Redesigning a minibinder against a Uma2 family endonuclease

The starting design was an 88-residue minibinder set against a Uma2 family endonuclease from Streptomyces sioyaensis.

Target sequence: MIPLTAEHYPQEGRVWDALVRIWEDTEAPEGCMVEIVDGIVTVAPPRDVRQNVIVAELSRALYQQALPANRGAYQKLALAVPARHGLYVPNLVVAPDSVVRGAGRFIPAAAAELVVEVTSMTSAVHDRLHKPAGYASAGAPLYLLVDLWSPDGPTATLHGEPDHTRYRIQRPTRLGEPLHLPEPFSMVINTSVMCIS

Starting binder: MSSKGKLMFARIPVIEEGSEPDEFDEELREKRFEEAKEILENELGDDGFIIPFIQGPRFTLSDEEMEEIAEKLAEKHGFDEVSELELR

Here is the predicted structure of the unmutated complex.
Amino acid sequence: MIPLTAEHYPQEGRVWDALVRIWEDTEAPEGCMVEIVDGIVTVAPPRDVRQNVIVAELSRALYQQALPANRGAYQKLALAVPARHGLYVPNLVVAPDSVVRGAGRFIPAAAAELVVEVTSMTSAVHDRLHKPAGYASAGAPLYLLVDLWSPDGPTATLHGEPDHTRYRIQRPTRLGEPLHLPEPFSMVINTSVMCIS
Amino acid sequence: MSSKGKLMFARIPVIEEGSEPDEFDEELREKRFEEAKEILENELGDDGFIIPFIQGPRFTLSDEEMEEIAEKLAEKHGFDEVSELELR
């Protein structure tokens, strides 16, 4: 059975369309991020320099080691998880160029081959718990969390093998140590340059 | 649209100007976010919305900035009411 209207669903289709329209029209101050988290359109603070440096270094490393053909590392690219009423704007996304160039305001999170979040003090719980549940439920294969606020010091944790709302694999790497990305990247990223203190 | 509900906005977390970073309470932030979600789901229906503005230790939007964003949104979408929600 293929649903023709939102009226054949228990409110999910109508709610998502309305959320997206509100998200599109929320004119937040420059630098602020507008996202949809668990059905709530939110305005979040701007990212700081430390986060931006890490994103820049990751992007550089990815391109230097030759991303798979027809892929890009994108910043400020919104990823949709309609089934969980989520629309997230992670720090960095690797996705096929053809999907991104053909899209309007966002792409399906399932199309993202790598999603990267760098925590801030105010975002850490969302980045550790809520967002990975959304990304896993969409089937995004790899989620990299650079947790600058981890109790044991700055840590990059690679999440893989999505299963429902969880990733079955979680591989922590302390910043400063080599970060291994599996297929399709098959890369080792030098994170020593991300230790900016 | 003629049947639009209410638009509410709220600060999460509420941090006074000049507050030290250790006054930020991550557990309280999450509790307030869950409270906003409950109000949206149980009180406002499909036509209502709550827009939390996440505040950080070193980033605060003014009341005027939040109100302007909410009012523009309400005008564009035809919400019947715009108000601030005080989250506990």

The binder's second strand paired with the target's backbone at V43. Its first helix lay across target I40, V125 and H126, while its second helix and F49 covered the target helix bearing I22 and D25. All structures and binding effects here came from computational prediction, not laboratory measurement.

1. The variant D46E+I54Y was predicted to stabilize binding and became the running best. Y54 kept the backbone pairing with target V43, traded contact with target A44 and P45 for T42 and H126, and hydrogen-bonded to that histidine. E46 formed a salt bridge with target R14, which the shorter aspartate had not. Either swap could have supplied the gain.

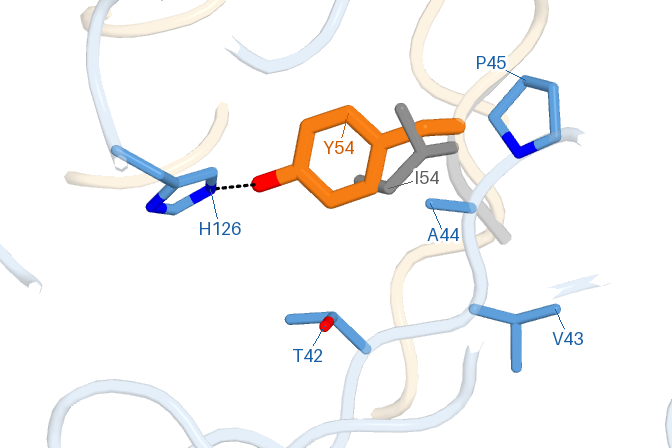
I54Y beside target T42, V43 and H126, with the old side chain gray, the new one orange and target residues blue. The close-ups each come from a single predicted structure, whose polar contacts are dashed; some don't hold up in repeat predictions, and the text doesn't count them.

2. F24L+F33W+I51V+Q55T gave a severely impaired binder in the prediction. The bulkier W33 reached target T42 but lost H130, perhaps fitting less well than phenylalanine. L24 added target W149, V51 still met target V41, and position 55 stayed marginal. These modest changes did not explain so large a drop.

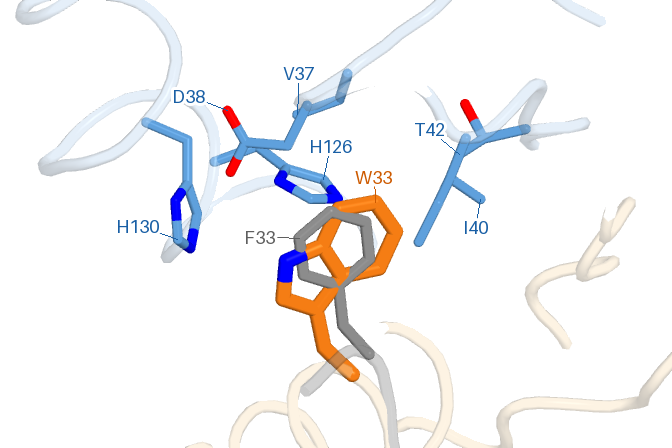
F33W among target V37, I40, T42, H126 and H130.

3. E26W+L61K+L73Y yielded what was modelled as a looser binder, in a different pose. Position 26 gave up target V125 and a salt bridge with R128, and the tryptophan settled near target C32 and P45. K61 lost the leucine's nonpolar contact with target P29, while Y73 hydrogen-bonded to target D25. The rearrangement obscured each swap's share.

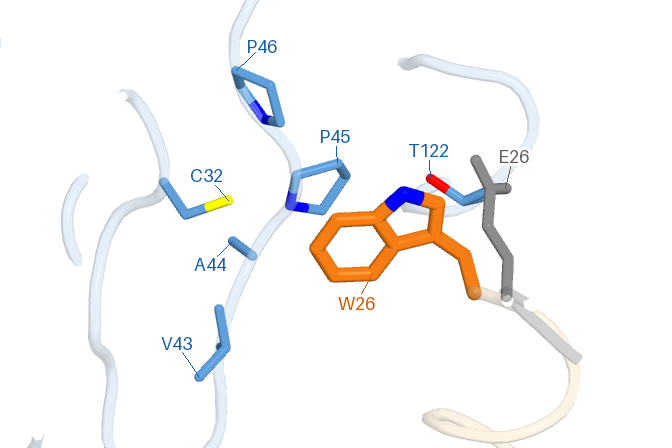
E26W near target C32, V43 and P45, with the old binder laid onto the new pose.

4. P57I+K76Y was probably a much worse binder, since the prediction could not place it reliably on the target. P57 had rested against target M121, and K76 had formed a salt bridge with target D25. Losing the proline's rigidity or the lysine's charge might have been responsible.

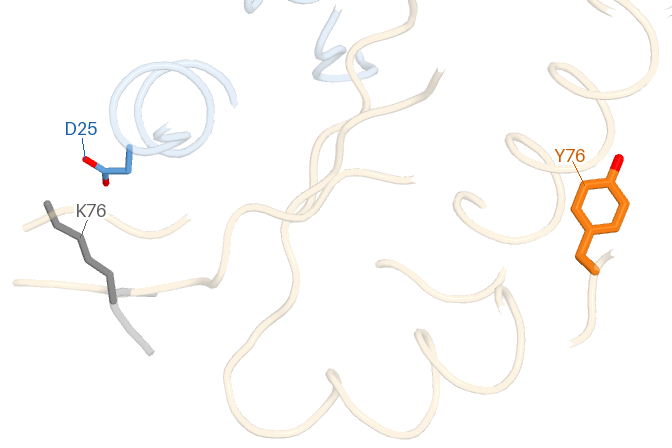
K76Y near target D25, with the variant laid onto the earlier design's pose.

5. For binding to the target, E30S+K37R was predicted to be harmful. R37 preserved the lysine's salt bridge with target D38 and its contact with target I40. The small S30 only grazed target V125 and lost the glutamate's hydrogen bond to target H130, making it the likelier cause.

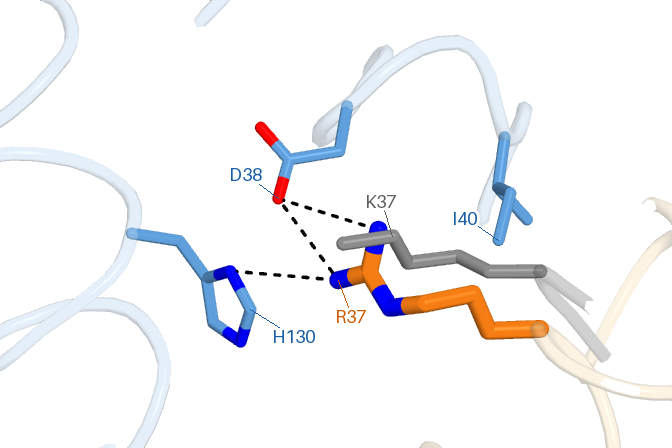
K37R beside target D38, I40 and H130.

6. E34Y+L73Q was predicted to destabilize binding strongly. Y34 gained a hydrogen bond to target H130, and Q73 one to target D25, but the pose shifted: binder F24 left target M121, and binder E26 lost target V125 and R128. New hydrogen bonds apparently could not offset that disruption.

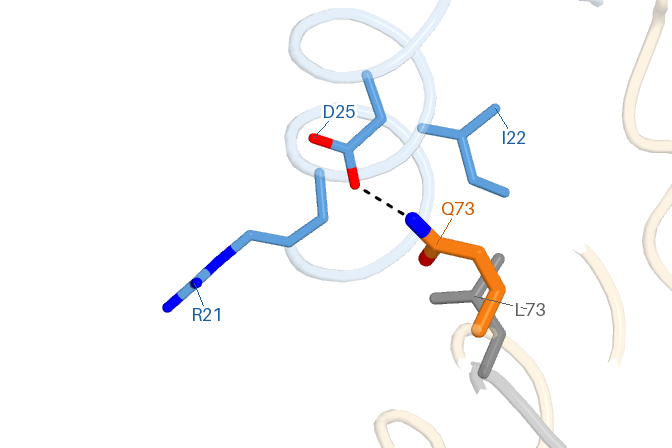
L73Q near target R21, I22 and D25, with the old binder laid onto the new pose.

7. F49M+F53L+Y54H+G56A came out as a greatly impaired binder in the modelling. M49 lost target A18, and H54 lost the hydrogen bonds to target H126 and the V43 backbone. L53 still met target V43, and A56 remained peripheral. A loosened strand pairing plausibly contributed.

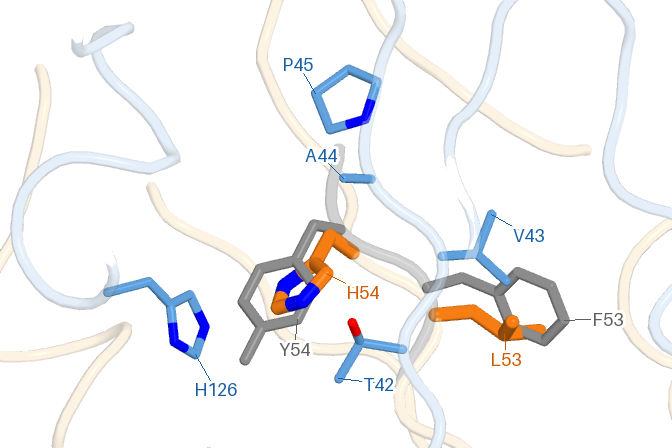
Y54H and F53L along target T42, V43, A44 and H126.

8. R29V+E35K+G56E yielded a binder predicted to be tighter, and it became the running best. Where glycine had offered no side chain, E56 lay against target P45, M121 and T122, and binder I50 gained a backbone hydrogen bond with target V41. V29 surrendered the arginine's hydrogen bond to target T122, and position 35 stayed off the interface. The added contacts may have outweighed that loss.

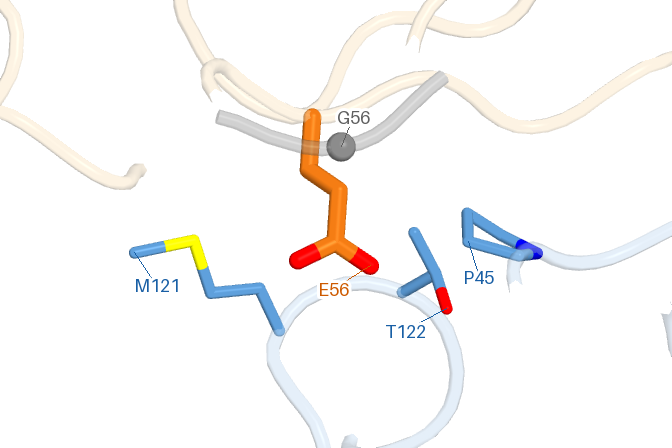
G56E against target P45, M121 and T122.

9. F49E+Y54I+R58D was, by prediction, probably a far worse binder. E49 put a charge where phenylalanine had covered nonpolar target A18, L19 and I22, a likely penalty. I54 retained only target T42, and backbone bonds to target V41 and V43 disappeared. Position 58 had no lasting contact before or after.

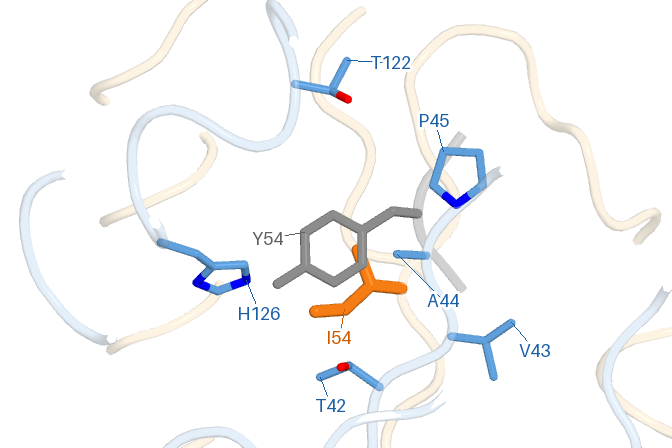
Y54I near target T42, V43, T122 and H126.

10. For predicted binding, E30V+F53H+Y54L was inconsequential, and the running best stood. V30 still touched target V125, H53 hydrogen-bonded to the target's V43 backbone, and L54 preserved the strand pairing. The bonds to target H126 and H130 vanished, suggesting that they were dispensable or compensated here.

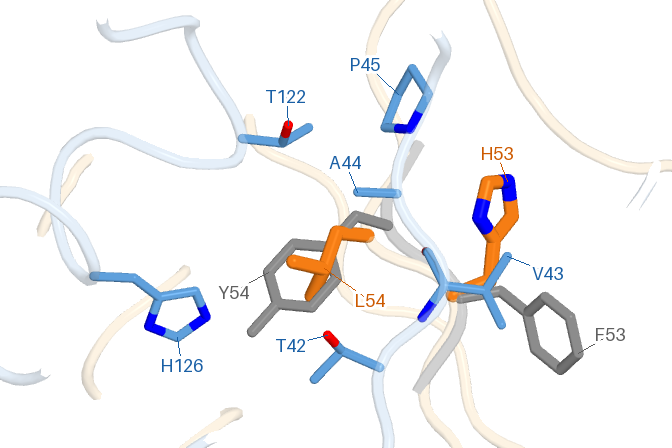
Y54L and F53H near target V43, A44, T122 and H126.

11. F33I+E34Q+L73V was computed to destabilize binding. F33 had spanned target V37, I40, H126 and H130, whereas I33 reached only H126. V73 lost target D25, and Q34 lost the glutamate's faint touch on target H130. The smaller hydrophobic side chains probably left their sites underfilled.

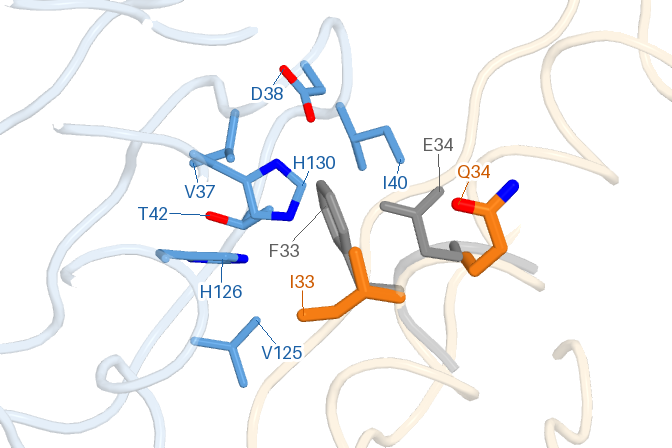
F33I and E34Q near target V37, I40, H126 and H130.

12. D22W+F24L+E30L+Q55D gave an improved binder in the prediction and became the running best. L30 exchanged a hydrogen bond to target H130 for nonpolar contact with target V125 and L129, a plausible gain, while binder E34 took up bonding to H130. L24 kept target M121 and W149, W22 merely brushed them, and D55 made no lasting contact. F24L had also appeared in variant 2, so its own effect remained unclear.

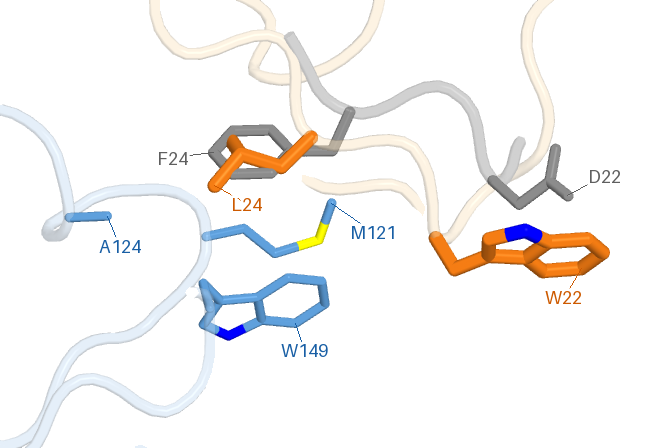
F24L and D22W beside target M121, A124 and W149.

13. A36T+E46Q yielded a binder predicted to be equivalent to the running best, which was retained. T36 gained firmer contact with target I40, while Q46 lost the glutamate's hydrogen bond to target Q11 and contact with V15. Either these changes were minor or they cancelled.

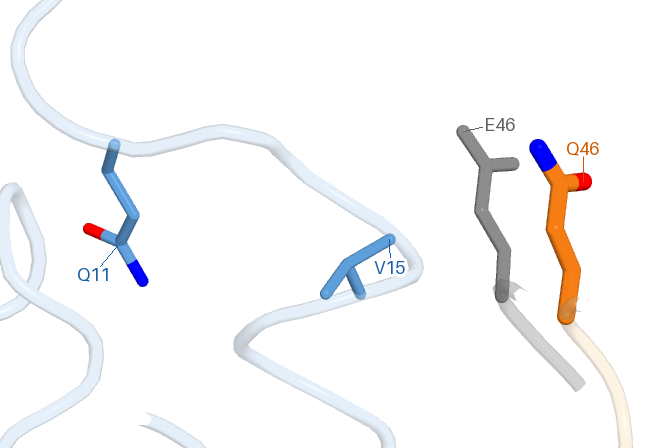
E46Q near target Q11 and V15.

14. F53I+Y54I+E56N+R58D was probably a much worse binder, according to the prediction. I53 and I54 stayed against the target's strand, but the hydrogen bond to target H126 went. N56 lost target P45, M121 and the hydrogen bonding to T122. D58 placed a negative charge where arginine had skirted target D48, possibly adding repulsion.

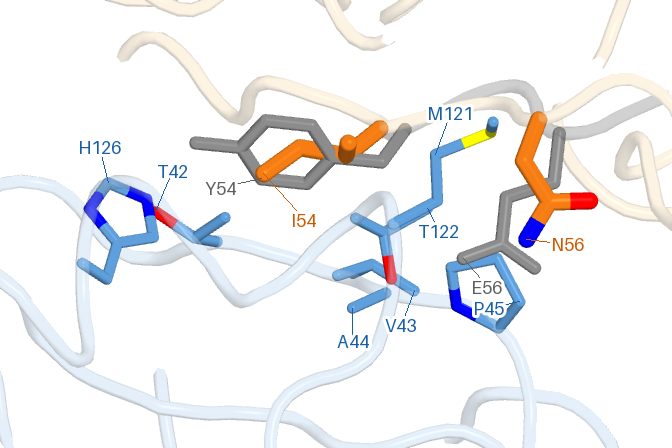
Y54I and E56N near target V43, M121, T122 and H126.

15. For binding, W22D+F33W+P57E+R58D was modelled as harmful. E57 lost the proline's contact with target M121, and D22 and D58 lost their predecessors' glancing contacts. W33 kept the phenylalanine's partners and added target T42, yet binder E34 and I50 lost their hydrogen bonds to the target. Crowding or the added negative charge might have contributed.

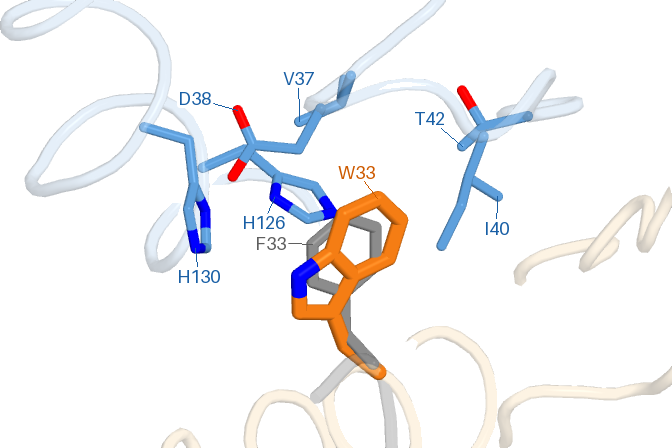
F33W among target V37, I40, T42, H126 and H130.

16. E46D+P52A+Y54I+E56G was predicted to be neutral for binding and was not carried forward. D46 formed a salt bridge with target R14, and A52 made backbone bonds with target V41 and V43. I54 lost target H126 but stayed paired with V43, while G56 shed most of the glutamate's contact. Reverting positions 46, 54 and 56 was thus tolerated here, perhaps because A52 supported the pairing.

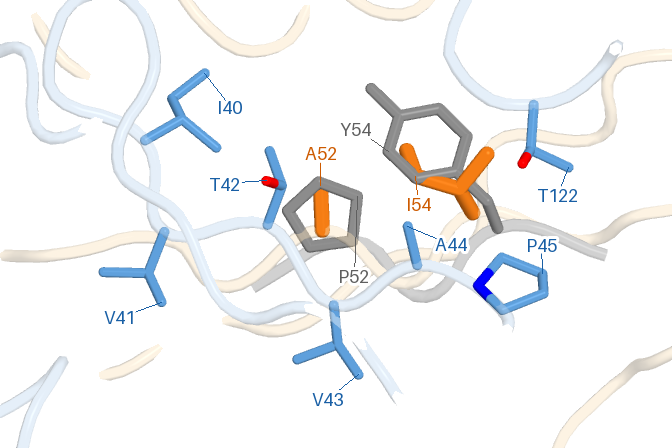
Y54I and P52A along target V41, T42, V43 and A44.

17. P21L+F49Y+F79R gave a badly impaired binder in the prediction. Y49 lost target A18 and L19, R79 lost the phenylalanine's contact with target I22, and position 21 mattered little as a contact. A hydroxyl and a charge were probably unwelcome on this nonpolar patch.

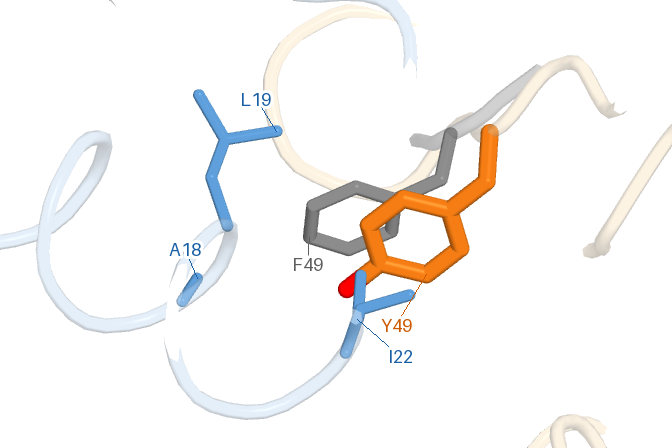
F49Y beside target A18, L19 and I22.

The overall best was variant 12, predicted to bind far better than the start, with a confidently modelled interface. It carried D22W+F24L+R29V+E30L+E35K+D46E+I54Y+Q55D+G56E.

Final binder: MSSKGKLMFARIPVIEEGSEPWELDEELVLKRFEKAKEILENELGEDGFIIPFYDEPRFTLSDEEMEEIAEKLAEKHGFDEVSELELR

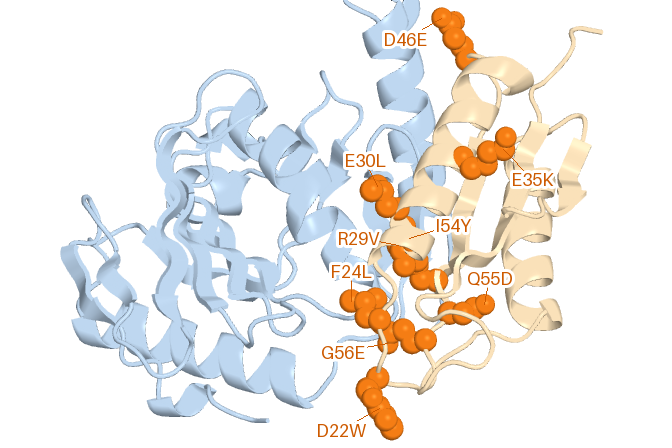
The final complex, with the target pale blue, the binder pale orange and side chains that differ from the start as orange spheres.

The predictions favored a binder strand, positions 50 to 54, paired with target V41 and V43 and flanked by hydrophobic contacts. Because swaps always came in groups, single-position preferences remained inferences. The most consistent were binder F49 over target A18, L19 and I22, F33 between target I40 and H126, L73 against target I22, and P57 against target M121. Every variant replacing one of these fared worse.

The best design also placed binder L30 on target V125 and L129, Y54 at target H126, and E56 at target T122, although leucine or isoleucine at 54 and glycine at 56 were tolerated in some combinations. Around these, binder E26 paired with target R128, and binder K37, K72 and K76 with target D38, E27 and D25.

The predictions argued against polar groups at binder positions 49 and 79, resizing 33 or 73, serine at 30 and aspartate at 58. They also disfavored combinations that gained hydrogen bonds while displacing the binder from its pose.